# Side-chain preferences of a minibinder against an Asp/Glu/hydantoin racemase

The target sequence, from a Rhodobacterales Asp/Glu/hydantoin racemase, is: MILALIHTADIHRTTFDRLRDRIAPQLGLHHIIREDWLARARQRIDGALTREITETIAMTDGPVLCSCTTLGPIAEAAGALRVDQPMMRQAAQSGGKLLIAYCLKSTEASSLLLLRREMARAGNDCGVEPLYLGSLWPLFEAGETESFAKATAAALRASVGKRCDLAAVVLAQASMAQAADYLVDLPIPVLASPETAFRAALERIGQA

The starting design, a 72-residue minibinder, is: STRELVERLIRIYEEDSSDWVDELEEILEARGLEYVEITFFAILLENYEEGETRFEDLEEFLEEALEYARSQ

Structure prediction before any mutation:
Amino acid sequence: MILALIHTADIHRTTFDRLRDRIAPQLGLHHIIREDWLARARQRIDGALTREITETIAMTDGPVLCSCTTLGPIAEAAGALRVDQPMMRQAAQSGGKLLIAYCLKSTEASSLLLLRREMARAGNDCGVEPLYLGSLWPLFEAGETESFAKATAAALRASVGKRCDLAAVVLAQASMAQAADYLVDLPIPVLASPETAFRAALERIGQA
Amino acid sequence: STRELVERLIRIYEEDSSDWVDELEEILEARGLEYVEITFFAILLENYEEGETRFEDLEEFLEEALEYARSQ
């Protein structure tokens, strides 16, 4: 059995290879790296790009997972699994108010629109509070990934630890996922995207 | 005009109120756009603000999306 993955950065290959090795070691992964698709989409999303992505997904046997947030809506419309959708669905199904943390302004709208779509599908009208952590992003850019995770976790703990009105925290960017390791003691779940997406993809394979 | 709509949505983004995504969604839904077109426009708008997308590319995308919506 094979899961196909579309990435626009090679670092995501390692992330999903590690998940496969831990969770489903017999699963074959077919990685498709298209950095050129992201470069084109940042400038313009047109019919030629959309058709190219859609045709690539259609020609792929079995389930496809797209790890690129920018291309996610195109990939999802073509029948692929969008990396943040299973996490957002799980958050929405909590039935309560959500805190969504993000570090890049360029991800804010797409993350909120997806979460709101999933909340509407689940009948959850309890609200979403965005938490912008952009001041921490330079740590990640500098390669200080553990410092970034610890600082992100500290900011989330400060925001959550005084509240009783939240059902879950959503880490909108895959780069933030390590912060959840420092928050296991919180009374509410902290949700991250790479593992939830991989497990959702396994379910699609099991249903085929 | 499509140009005036793009200019309005840029102002909404730049004001950066806590509800700006809701406001953008409401405006575009009222014009017949659905989730996918709204999400793509929001992505392009954010890239425009970062200097990667040109104004004319926003305008062209939105004009094409609005034309498609009218044909439905």

The site on the target comprises a helical stretch from K105 to R117, a patch around T70, P73 and I74, the nearby R82, and the segment from A41 to I45. The binder meets it mainly with helices 2 and 3. Every structure and binding outcome described here is computed, not measured. Each mutant is compared with the current lead, the best design up to that point.

## 1. E25->A

Binder E25, in helix 2, packs against target L113. Modeled with alanine here, the design appears to bind much more strongly, and it becomes the current lead. A25 rests against target R116, which gains a salt bridge to binder E29, while binder E52 loses its bridge to target R42. The smaller side chain may give R116 room to settle.

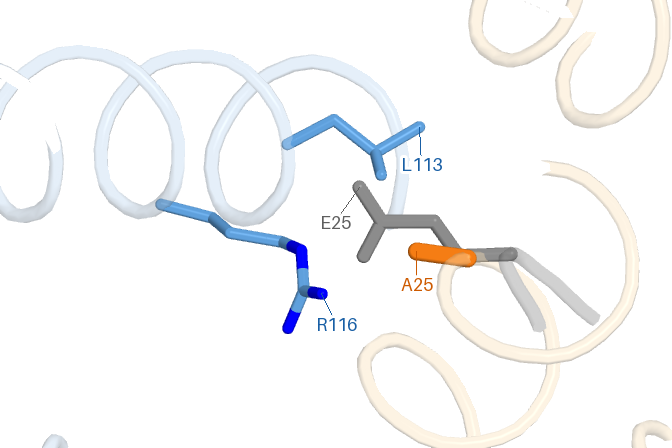
Binder E25->A beside target L113 and R116, with the old side chain gray, the new one orange and target residues blue. Throughout, dashed lines are the polar contacts of just the one model drawn; only those that persist from model to model count as bonds in the text.

## 2. E29->Q and E50->N

Binder E29 (helix 2) and E50 (helix 3) form salt bridges with target R116 and R42, respectively. The paired substitutions seem highly unfavorable to predicted binding and are dropped. Q29 makes no lasting contact, N50 only grazes target S106, and binder A25 leaves R116. Although binder E52 regains its bridge to R42, neutral amides probably replace these charges poorly. Their separate effects are unresolved.

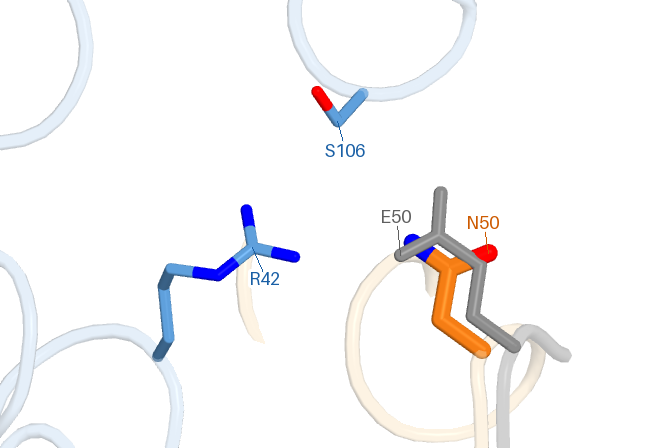
Binder E50->N with target R42 and S106.

## 3. E26->L and I38->A

Binder E26 (helix 2) brushes target R116, and I38 (helix 3) packs against target L113. Predicted binding for this mutant is sharply down, so neither substitution is kept. L26 remains peripheral, and A38 scarcely reaches L113. Lost hydrophobic packing is a plausible cause, though neither change is tested alone.

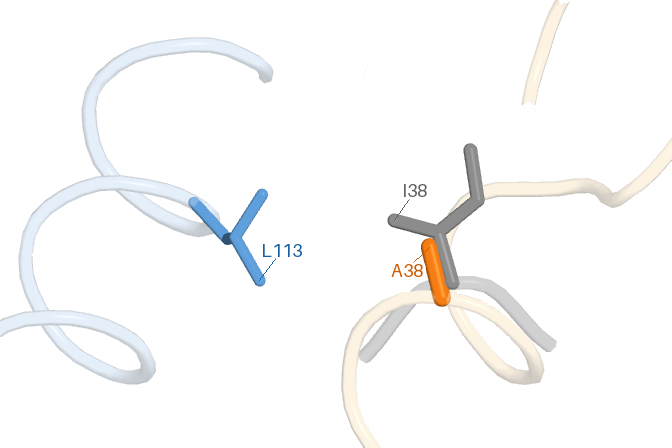
Binder I38->A with target L113.

## 4. A42->V

Binder A42, in helix 3, lies just within reach of target A109 and L113. Valine is likely a setback, and alanine stays. V42 packs against both residues, but binder E46 loses its contact with target S106 and its hydrogen bond to the A109 backbone. The branched side chain may crowd a closely fitted spot.

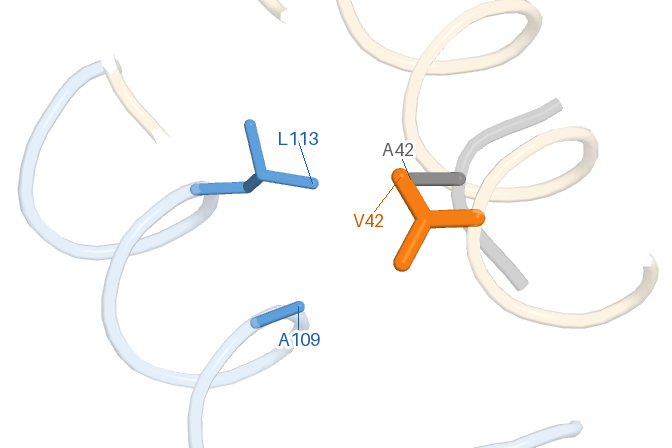
Binder A42->V with target A109 and L113.

## 5. L44->Q and E49->M

Neither L44 nor E49, both in binder helix 3, holds a persistent target contact in the current lead. The complex bearing both substitutions is likely tighter, and this mutant takes the lead. Q44 lightly touches target A41, Q43, R44 and I45, whereas M49 makes no stable contact. Glutamine may suit this partly polar edge, but the gain cannot be assigned to either change.

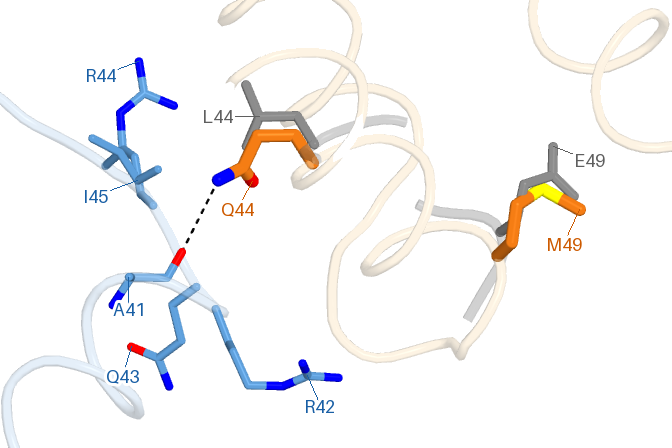
Binder L44->Q and E49->M, with target A41, R42, Q43, R44 and I45.

## 6. E50->F

Binder E50 forms a salt bridge with target R42. The phenylalanine mutant is predicted to associate far less readily and is set aside. F50 finds no lasting partner, and binder V21 loses its packing on target A109. As with the earlier asparagine, removing the negative charge may be the problem.

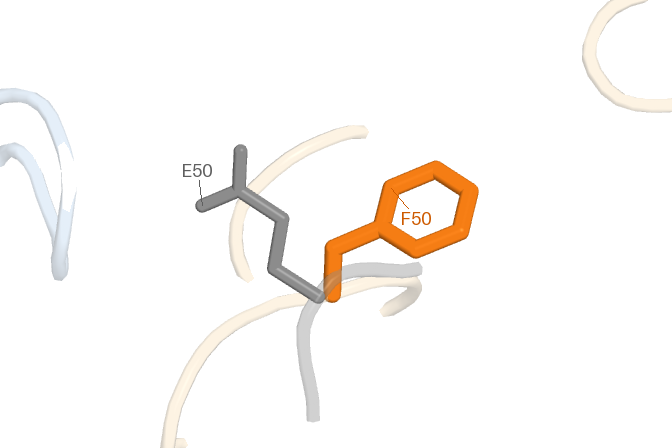
Binder E50->F, with the old binder overlaid on the new pose and no target residue near enough to draw.

## 7. E64->D

Binder E64, in helix 4, grazes target R44. Shortening it to aspartate appears to leave modeled binding essentially unaffected, and the current lead stands. D64 loses that touch, which presumably contributes little. New hydrogen bonds from binder T53 to the backbone of target R42 and Q43 bring no net gain.

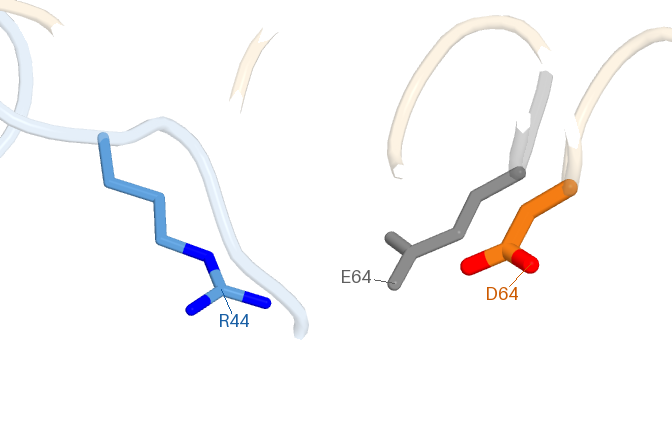
Binder E64->D with target R44.

## 8. D16->S

Binder D16, in a loop, forms a salt bridge with target K105 but also lies near the like-charged target E108. Serine seems inconsequential for predicted binding and is not adopted. S16 engages neither residue, so the lost attraction and the relieved repulsion may roughly cancel.

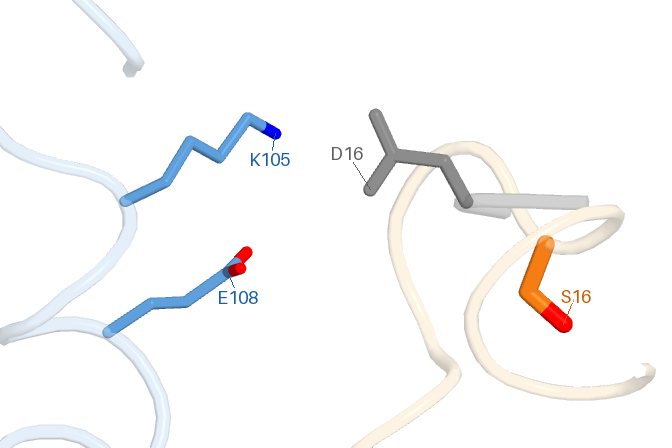
Binder D16->S with target K105 and E108.

## 9. E29->Y and E52->H

In the current lead, binder E29 and the loop residue E52 form salt bridges with target R116 and R42, respectively. Computed binding is down for this pair, which is discarded. Y29 has no stable contact, and H52 packs against R42 without a bridge. Binder S18 picks up target E108 and P130, while W20 and A25 lose packing. The missing charge pairs may explain the decline, though their shares are unknown.

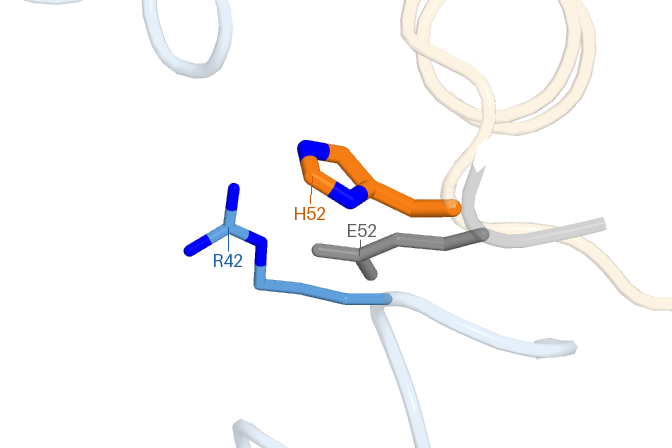
Binder E52->H with target R42.

## 10. Y35->T

Binder Y35, in helix 3, hydrogen bonds to target R82 and packs against L113, L114 and R117. Threonine is likely a major setback and is not retained. T35 still touches L113 and R117 but loses L114 and R82, probably because it is too short to span them.

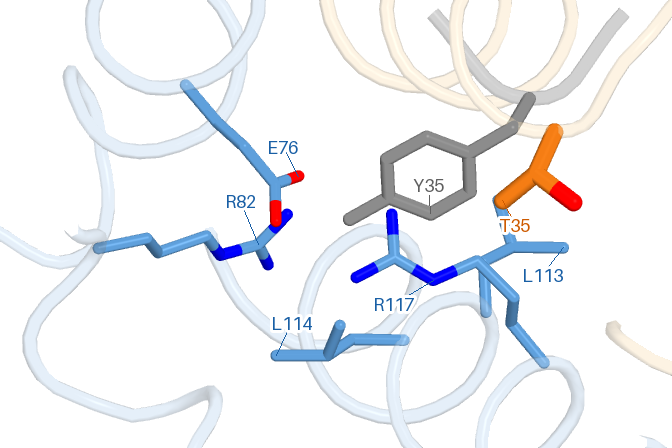
Binder Y35->T with target E76, R82, L113, L114 and R117.

## 11. Y35->W

Here the same tyrosine, with its packing and its bond to target R82, gives way to a larger aromatic residue. The resulting complex is likely looser, so tyrosine stays. W35 preserves the packing partners and hydrogen bonds to the backbone of target L113, but not to R82. Binder E46 also approaches the like-charged target E108. The smaller penalty than with threonine suggests that a ring supplies part of what is needed.

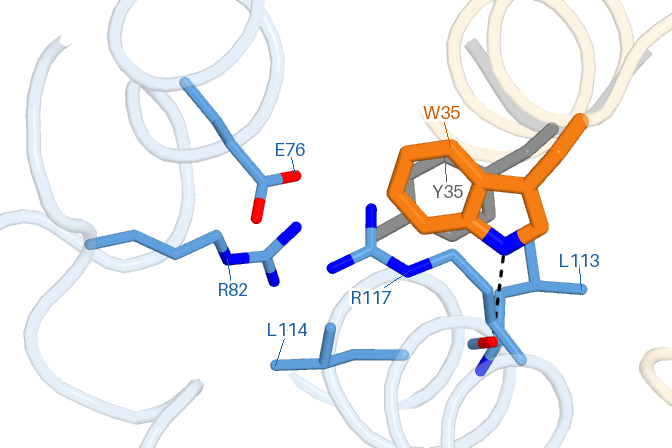
Binder Y35->W with target E76, R82, L113, L114 and R117.

## 12. Y35->M

Flexible methionine now replaces the tyrosine that links target R82 to L113, L114 and R117. This mutant is expected to associate much less readily and is rejected. M35 keeps only L113, and the bridge from binder E29 to target R116 disappears. Together, the substitutions at this position suggest that both the ring and its hydroxyl matter.

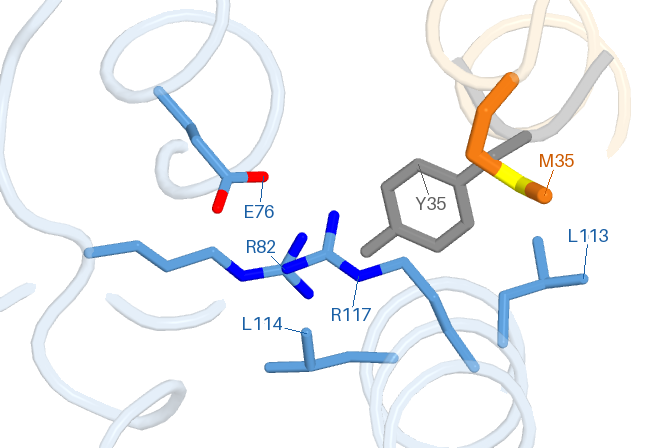
Binder Y35->M with target E76, R82, L113, L114 and R117.

## 13. N47->M

Binder N47, in helix 3, packs against target R42 and hydrogen bonds to its backbone. In the model, methionine appears to impair binding, and it is not carried forward. M47 packs against target R42 and Q43, but its side chain cannot replace the amide's hydrogen bond, which may outweigh the added contact.

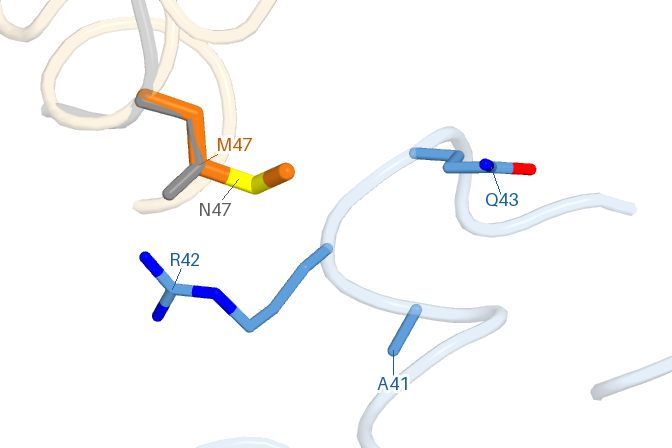
Binder N47->M with target A41, R42 and Q43.

## 14. F40->L

Binder F40, in helix 3, packs against target I45, P73 and I74. Leucine seems favorable to predicted binding, and this mutant becomes the current lead. L40 keeps the same partners, while binder Q44 and T53 gain hydrogen bonds to the backbone of target I45 and R42, respectively. The smaller side chain may allow a closer fit, although those bonds also appear in mutants that bring no gain.

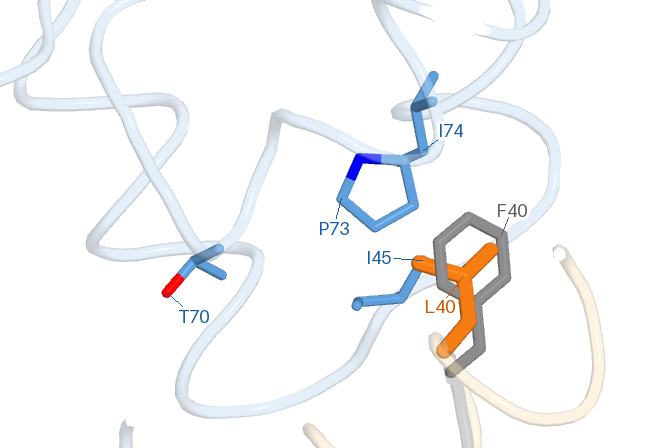
Binder F40->L with target I45, T70, P73 and I74.

## 15. D19->R

Binder D19 sits in a loop without a persistent target contact. Predicted binding is flat after this charge reversal, and aspartate is kept. R19 also finds no partner, consistent with a position outside the interface.

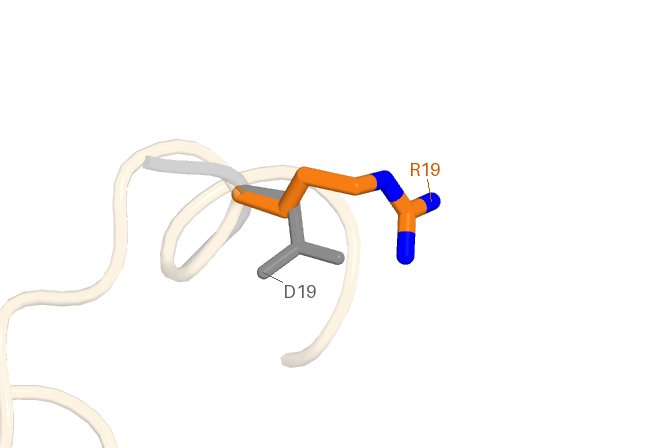
Binder D19->R, with no target residue near enough to draw.

## What the predictions favor

The best design is mutant 14, carrying E25->A, F40->L, L44->Q and E49->M. It has a confidently modeled interface and is predicted to bind far better than the starting design.

Its sequence is: STRELVERLIRIYEEDSSDWVDELAEILEARGLEYVEITLFAIQLENYMEGETRFEDLEEFLEEALEYARSQ

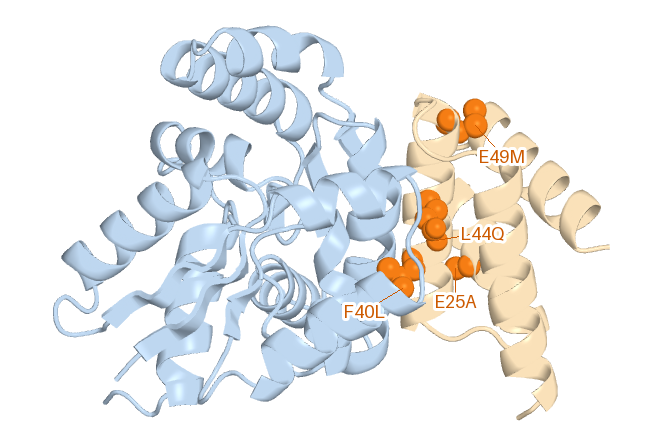
The final complex, with the target pale blue, the binder pale orange and side chains that differ from the start as orange spheres.

The predictions favor a closely fitted hydrophobic center. Binder position 35 prefers tyrosine, which covers target L113, L114 and R117 while reaching R82. Position 40 prefers leucine to phenylalanine against target I45, P73 and I74. Binder V21 and I38 also pack on L113, and alanine suits positions 25 and 42.

Around this center, the target's arginines appear to want acidic or polar partners. The predictions support glutamate at binder position 50, near target R42, although that bridge does not persist in the final model. They also support asparagine at 47 and, from paired substitutions only, glutamate at 29 and 52 and glutamine at 44 with methionine at 49. Positions 16, 19 and 64 tolerate the changes tried. The changes to avoid are replacing Y35, adding bulk at 42, and trading the charged or hydrogen-bonding partners of target R42 and R116 for side chains that merely pack or fall away.